User: A tyrosine on one of the target's strands is touched by a helix, a strand and a loop of this minibinder. What are the two proteins?

Advisor: The target is a DJ-1/PfpI domain-containing protein from Phytophthora. All structures and binding effects here are computed rather than measured.

Target: MSTVEGEPRAVMIPIADGTEEIEAIAVADVLTRGGMKVTLASVGRKLQNIVTMSQGTKVQGDIAIEACVDLSFDLIMCPGGPGAQHLHDSPELITMLQKQKHQGRYYGGICAAPAVVLLPHDLLDSGPATTYPTY

Starting binder: MKKRTEVDVRKTRDGIDISITSDDDDEDDDLLVVILLALFKTVMLQDAPAYLAGPNGDEIKITAEVTDDGETVYRSTLIRR

Predicted starting complex, target first:
Amino acid sequence: MSTVEGEPRAVMIPIADGTEEIEAIAVADVLTRGGMKVTLASVGRKLQNIVTMSQGTKVQGDIAIEACVDLSFDLIMCPGGPGAQHLHDSPELITMLQKQKHQGRYYGGICAAPAVVLLPHDLLDSGPATTYPTY
Amino acid sequence: MKKRTEVDVRKTRDGIDISITSDDDDEDDDLLVVILLALFKTVMLQDAPAYLAGPNGDEIKITAEVTDDGETVYRSTLIRR
Repeated sequence: MSTVEGEPRAVMIPIADGTEEIEAIAVADVLTRGGMKVTLASVGRKLQNIVTMSQGTKVQGDIAIEACVDLSFDLIMCPGGPGAQHLHDSPELITMLQKQKHQGRYYGGICAAPAVVLLPHDLLDSGPATTYPTY
Repeated sequence: MKKRTEVDVRKTRDGIDISITSDDDDEDDDLLVVILLALFKTVMLQDAPAYLAGPNGDEIKITAEVTDDGETVYRSTLIRR
């Protein structure tokens, strides 16, 4: 991997009880292979940052979301699953996503997360596509 | 004229074909490419949509279609504001 570009790009993936394992881990796997530094941030004030994901897998996050509020990320990607509700309820995560939007940095969501996390906090610019004046 | 980056991902019997078309060739497209690869791989595994918001209010939505041949075609559109 080249080091000529300087510092590696930073990614945060918030995880919670009920997070869909594949959506968190496959994204982390591909982004790490692409040379990014991925941080799994636990949501829900979990002891030792351990979350029980939607299929029962226990995963220890690298850090608690409360400790991430002063960190900067090039991407914040929200996995889906029933755990998206815990992401929706995290004021720290929502504030960080609003910062991403304000600063023009990347953020997103998979499966349930766009509808559960992004839309209710005005983090999607558009509603349903069929009423758009794209013509 | 709007600038557009389009990423097409096609799962075939023998592999995955990825083609990237952009009319903006002076940006940090390598970050975007890696993000899109991660999202497409995950969408393919979950058969579920994904959304990415980028700089300047740009949006990318990733959707899936299965052809009559059983191949899955994924399409995204970057709309810059």

That tyrosine is the target's Y106. The binder's first helix lies across a largely nonpolar surface beside it, while its third strand pairs with the target's backbone at Y107 and G109.

User: What does E59D do in the binder's fourth strand?

Advisor: Predicted binding stays about the same. E59 rests against the target's D125 and hydrogen-bonds to its backbone, but also brings two negative charges together. The shorter aspartate only grazes D125 and S126, so lost contact and eased repulsion may cancel.

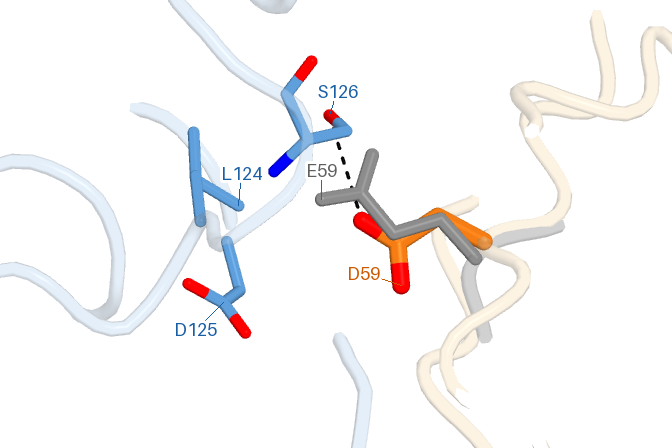
E59D beside target L124, D125 and S126, with the old side chain gray, the new one orange and target residues blue. Each close-up shows one of several predicted models, with close polar atoms joined by dashes; only those that persist from model to model count as bonds in the text.

User: And E59T?

Advisor: This candidate also leaves predicted binding essentially unchanged. Threonine drops the charge and makes no lasting target contact, suggesting that E59 contributes little overall in the starting design.

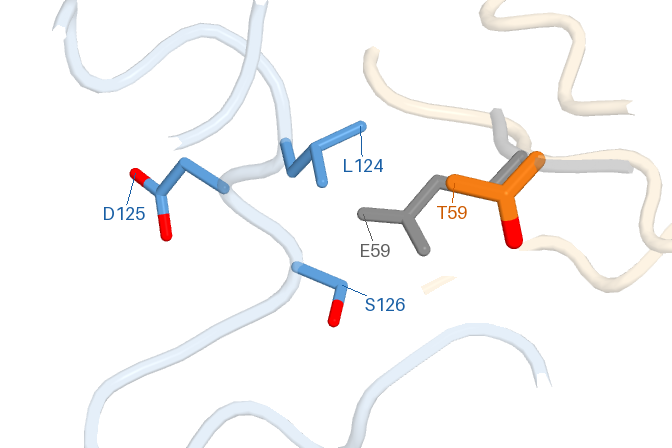
E59T near target L124, D125 and S126.

User: What about L52T, in the third strand?

Advisor: It is predicted to diminish binding. Leucine lies against the target's Y106, whereas the threonine candidate has no reliable modelled pose. A smaller, more polar side chain probably covers the ring less well.

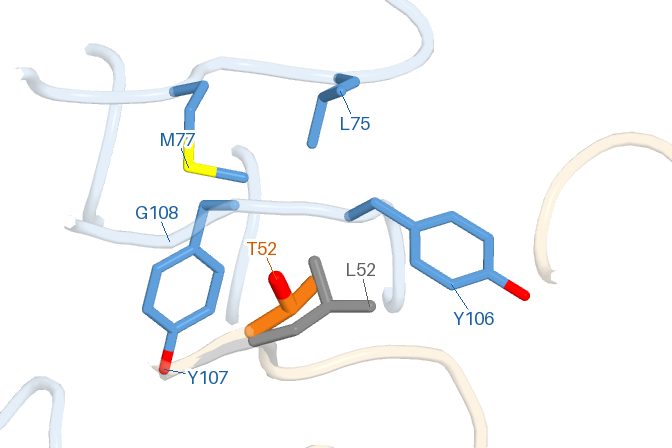
L52T with target L75, M77, Y106, Y107 and G108.

User: How does L52K compare with the running best?

Advisor: Lysine is predicted to diminish binding sharply, and its placement is uncertain. It has length but puts a charge where leucine meets Y106. Together, these candidates suggest that position 52 needs nonpolar bulk.

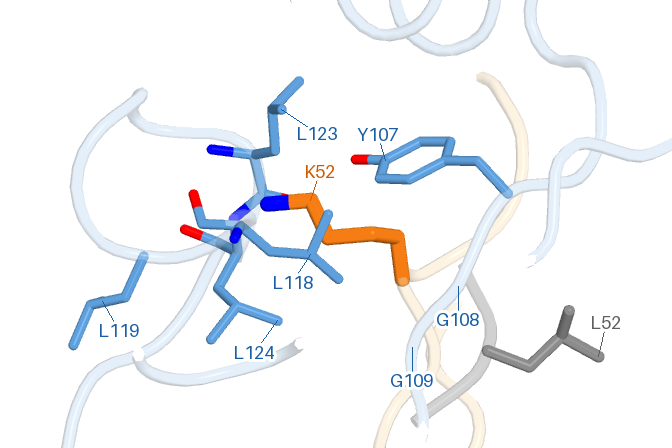
L52K laid onto the earlier design's pose, with target Y107, G108, G109, L118, L123 and L124.

User: What happens with L39A, in the first helix?

Advisor: The change is predicted to diminish binding. L39 nestles against the target's M77 and I110. No dependable pose emerges with alanine, whose lone methyl group would likely leave a gap on this hydrophobic patch.

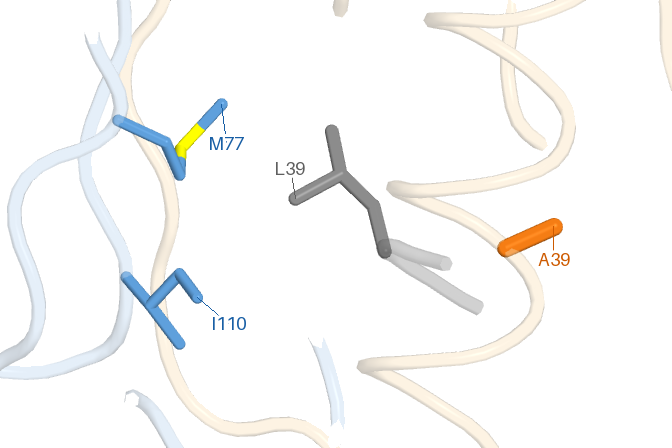
L39A laid onto the earlier design's pose, with target M77 and I110.

User: And I35L, one turn back?

Advisor: This too is predicted to diminish binding. Isoleucine fits against the target's L75 and Y106, while the leucine candidate cannot be placed with confidence. The two are equally large and similarly greasy, so the position of the branch may matter.

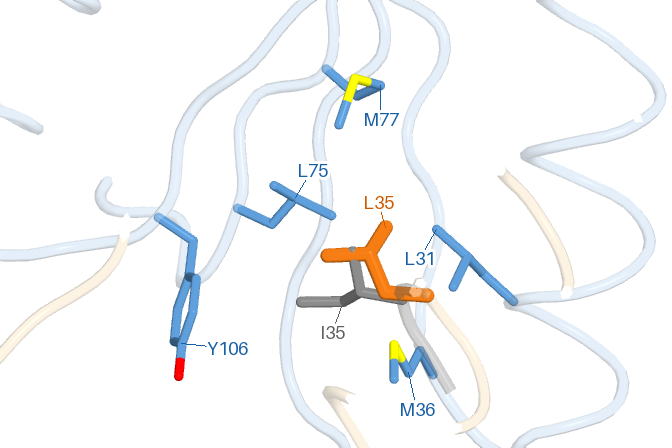
I35L among target L31, M36, L75, M77 and Y106.

User: What does P55N do in the loop after the third strand?

Advisor: It is predicted to diminish binding greatly. Proline sits against the target's Y106 and restricts the binder's backbone. Asparagine is polar and more flexible, so it may sacrifice both packing and loop shape, though the pose is too uncertain to tell.

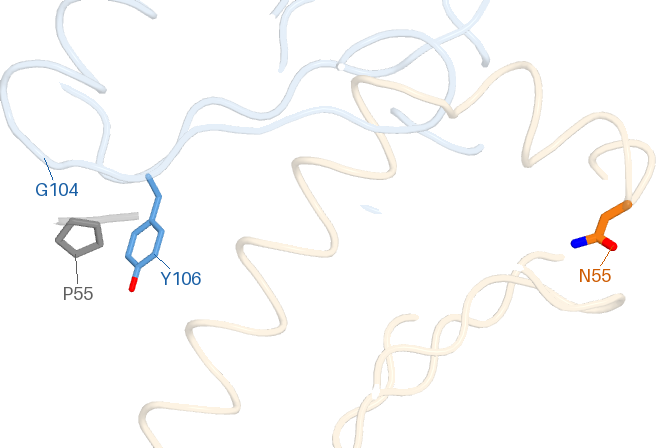
P55N laid onto the earlier design's pose, with target G104 and Y106.

User: How does A53V fare in the third strand?

Advisor: A53V is predicted to boost binding and becomes the running best. Like alanine, valine touches the target's Y107 and shares a backbone hydrogen bond with it. Elsewhere, binder V34 loses contact with target G34. The contacts don't explain the gain, but valine's preference for strands may steady the pairing.

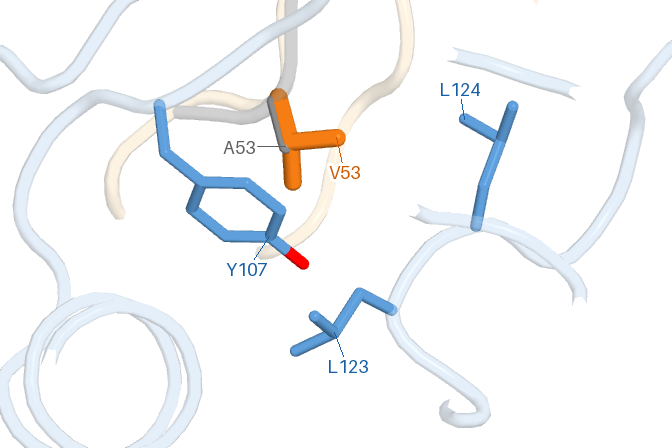
A53V beside target Y107, L123 and L124.

User: With V53 carried forward, what does E59D do?

Advisor: Now it is predicted to diminish binding. In this background, E59 leans on the target's L124 and D125 and hydrogen-bonds to the backbone of D125 and S126, as well as to the S126 side chain. Aspartate merely brushes L124 and D125. With more to lose, shortening the side chain plausibly costs more.

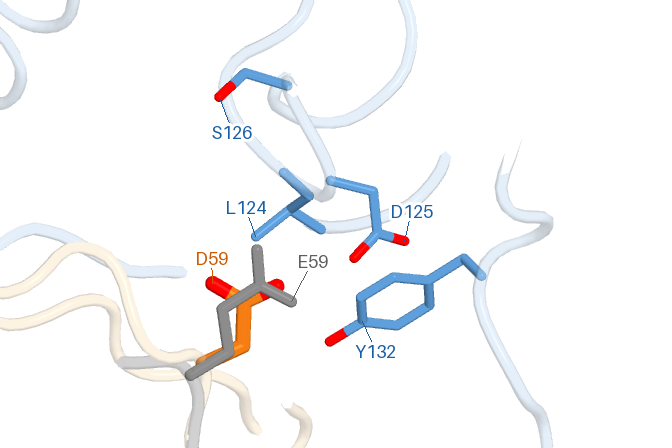
E59D near target L124, D125, S126 and Y132.

User: What about L31F, in the binder's first helix?

Advisor: Predicted binding hardly moves. Phenylalanine keeps leucine's contacts with the target's R9, M36 and Y106 and also reaches D74. Binder V34 and R81 gain packing on target G34 and D125, respectively, but binder L32 leaves Y106. The ring seems to fit without a net benefit, and leucine stays.

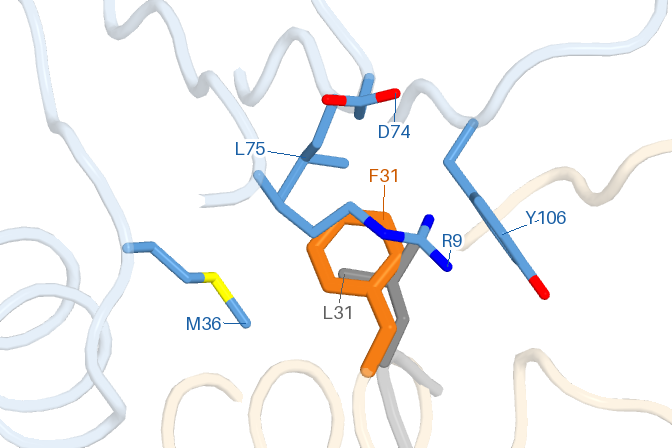
L31F among target R9, M36, D74, L75 and Y106.

User: And L39R?

Advisor: Arginine is predicted to diminish binding severely, and no trustworthy pose results. It would bring a charge to the target's M77 and I110, where leucine offers a hydrophobic match. Taken with L39A, this suggests that both size and nonpolar character count here.

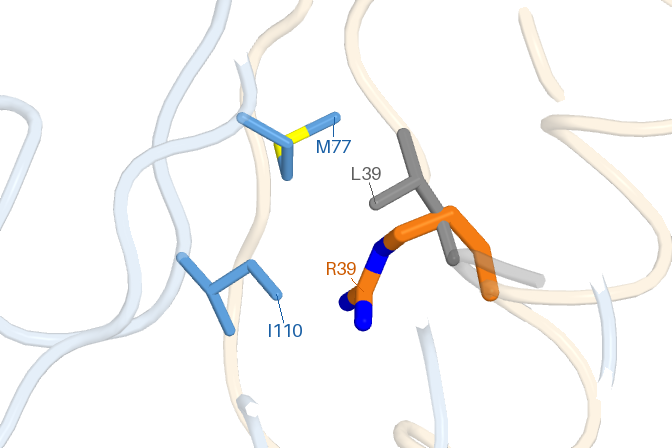
L39R with target M77 and I110.

User: What comes of D28E, in the same helix?

Advisor: It makes little predicted difference. Although D28 forms a salt bridge with the target's R9 in the starting design, it only skims R9 and Y106 in the running best, and glutamate does likewise. Binder R81 gains packing on target D125, without evident benefit.

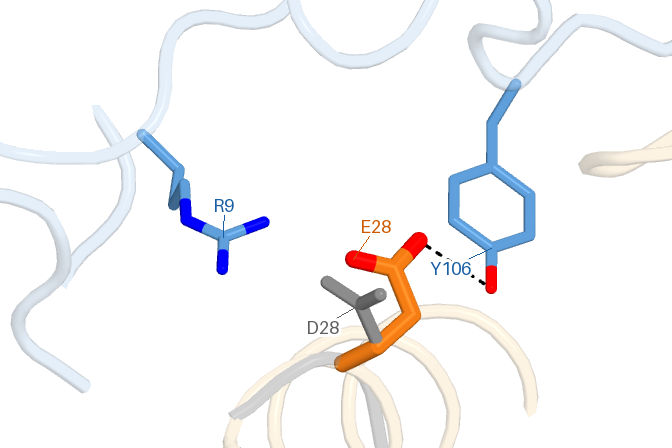
D28E near target R9 and Y106.

User: How about T42W, farther along the helix?

Advisor: This change is predicted to diminish binding substantially. Threonine tucks between the target's E23, V27 and I110. The tryptophan candidate has no well-defined pose, probably because its double ring is too large for that space.

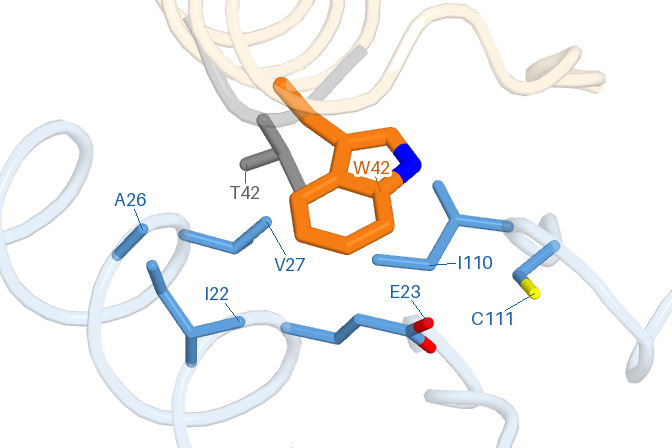
T42W among target I22, E23, A26, V27, I110 and C111.

User: What does P49T do in the loop before the third strand?

Advisor: Binding is predicted to hold roughly steady. Both residues make a backbone hydrogen bond with the target's C111. A contact made through the main chain can survive a new side chain, which may explain the tolerance.

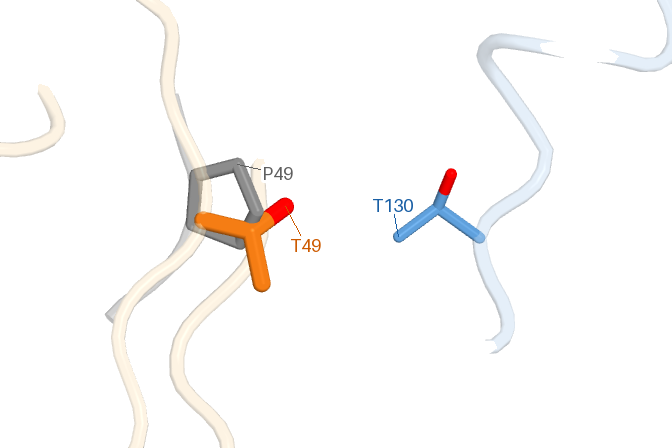
P49T with target T130.

User: And E59Q?

Advisor: Predicted binding remains comparable to the running best. Glutamine keeps the packing on the target's L124 and D125 and the hydrogen bond to the D125 backbone. It gives up the bonds to S126 but removes the charge repulsion, while binder R81 gains packing on D125. Set against aspartate, this suggests that reach matters more than charge in this background.

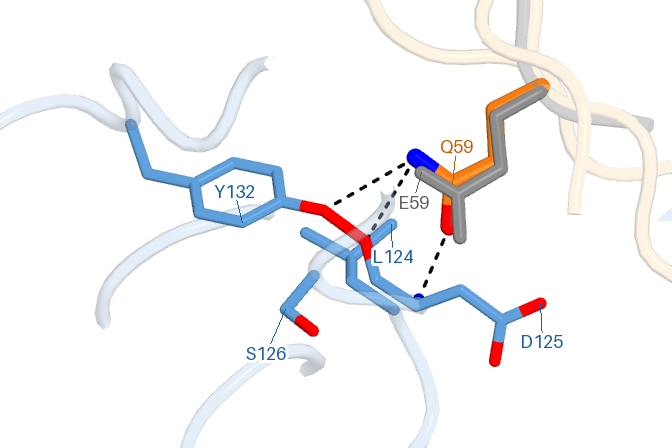
E59Q near target L124, D125, S126 and Y132.

User: What about G54L, in the third strand?

Advisor: G54L is predicted to boost binding strongly, making it the running best. Glycine scarcely meets the target's Y106, whereas leucine settles against it. Along the helix, binder V34 regains target G34, and binder L37 replaces K41 against target V30. Leucine likely helps by covering more of the tyrosine and stiffening the strand.

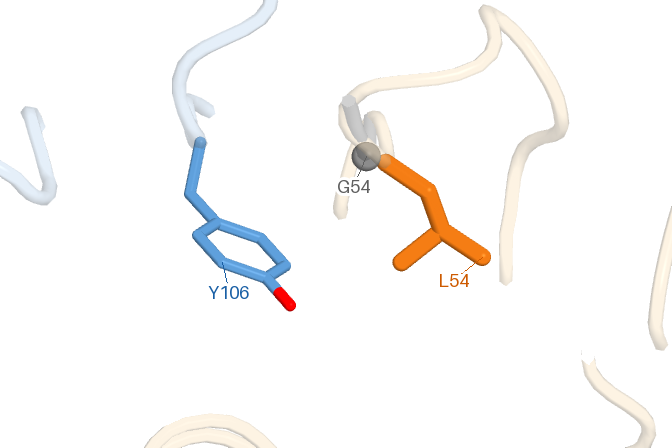
G54L beside target Y106.

User: Which design comes out best overall?

Advisor: The one carrying A53V/G54L. It has a confidently modelled interface and is predicted to bind far better than the start.

Final binder: MKKRTEVDVRKTRDGIDISITSDDDDEDDDLLVVILLALFKTVMLQDAPAYLVLPNGDEIKITAEVTDDGETVYRSTLIRR

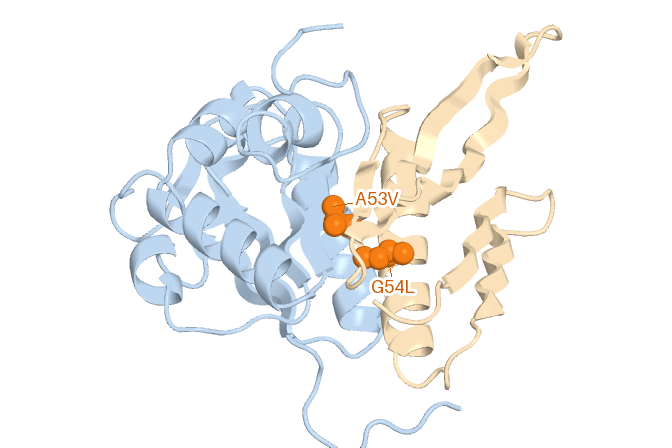
The final complex, with the target pale blue, the binder pale orange and the side chains changed by A53V/G54L as orange spheres.

User: So what does this target want from a binder?

Advisor: The predictions favor nonpolar side chains around the target's Y106: on the binder, isoleucine at 35, leucine at 52 and 54, proline at 55, and leucine or phenylalanine at 31. They also favor valine at 53, in the strand that pairs with target Y107 and G109.

Along the binder's helix, they favor leucine at 39 against target M77 and I110, and a compact residue such as threonine at 42. With V53 present, glutamate or glutamine at 59 has the reach for the target's D125 loop. Binder positions 28 and 49 tolerate the alternatives tried.

The predictions argue against polar or charged replacements at 52 and 55, a tiny or charged residue at 39, leucine at 35, a bulky ring at 42, and aspartate at 59 alongside V53.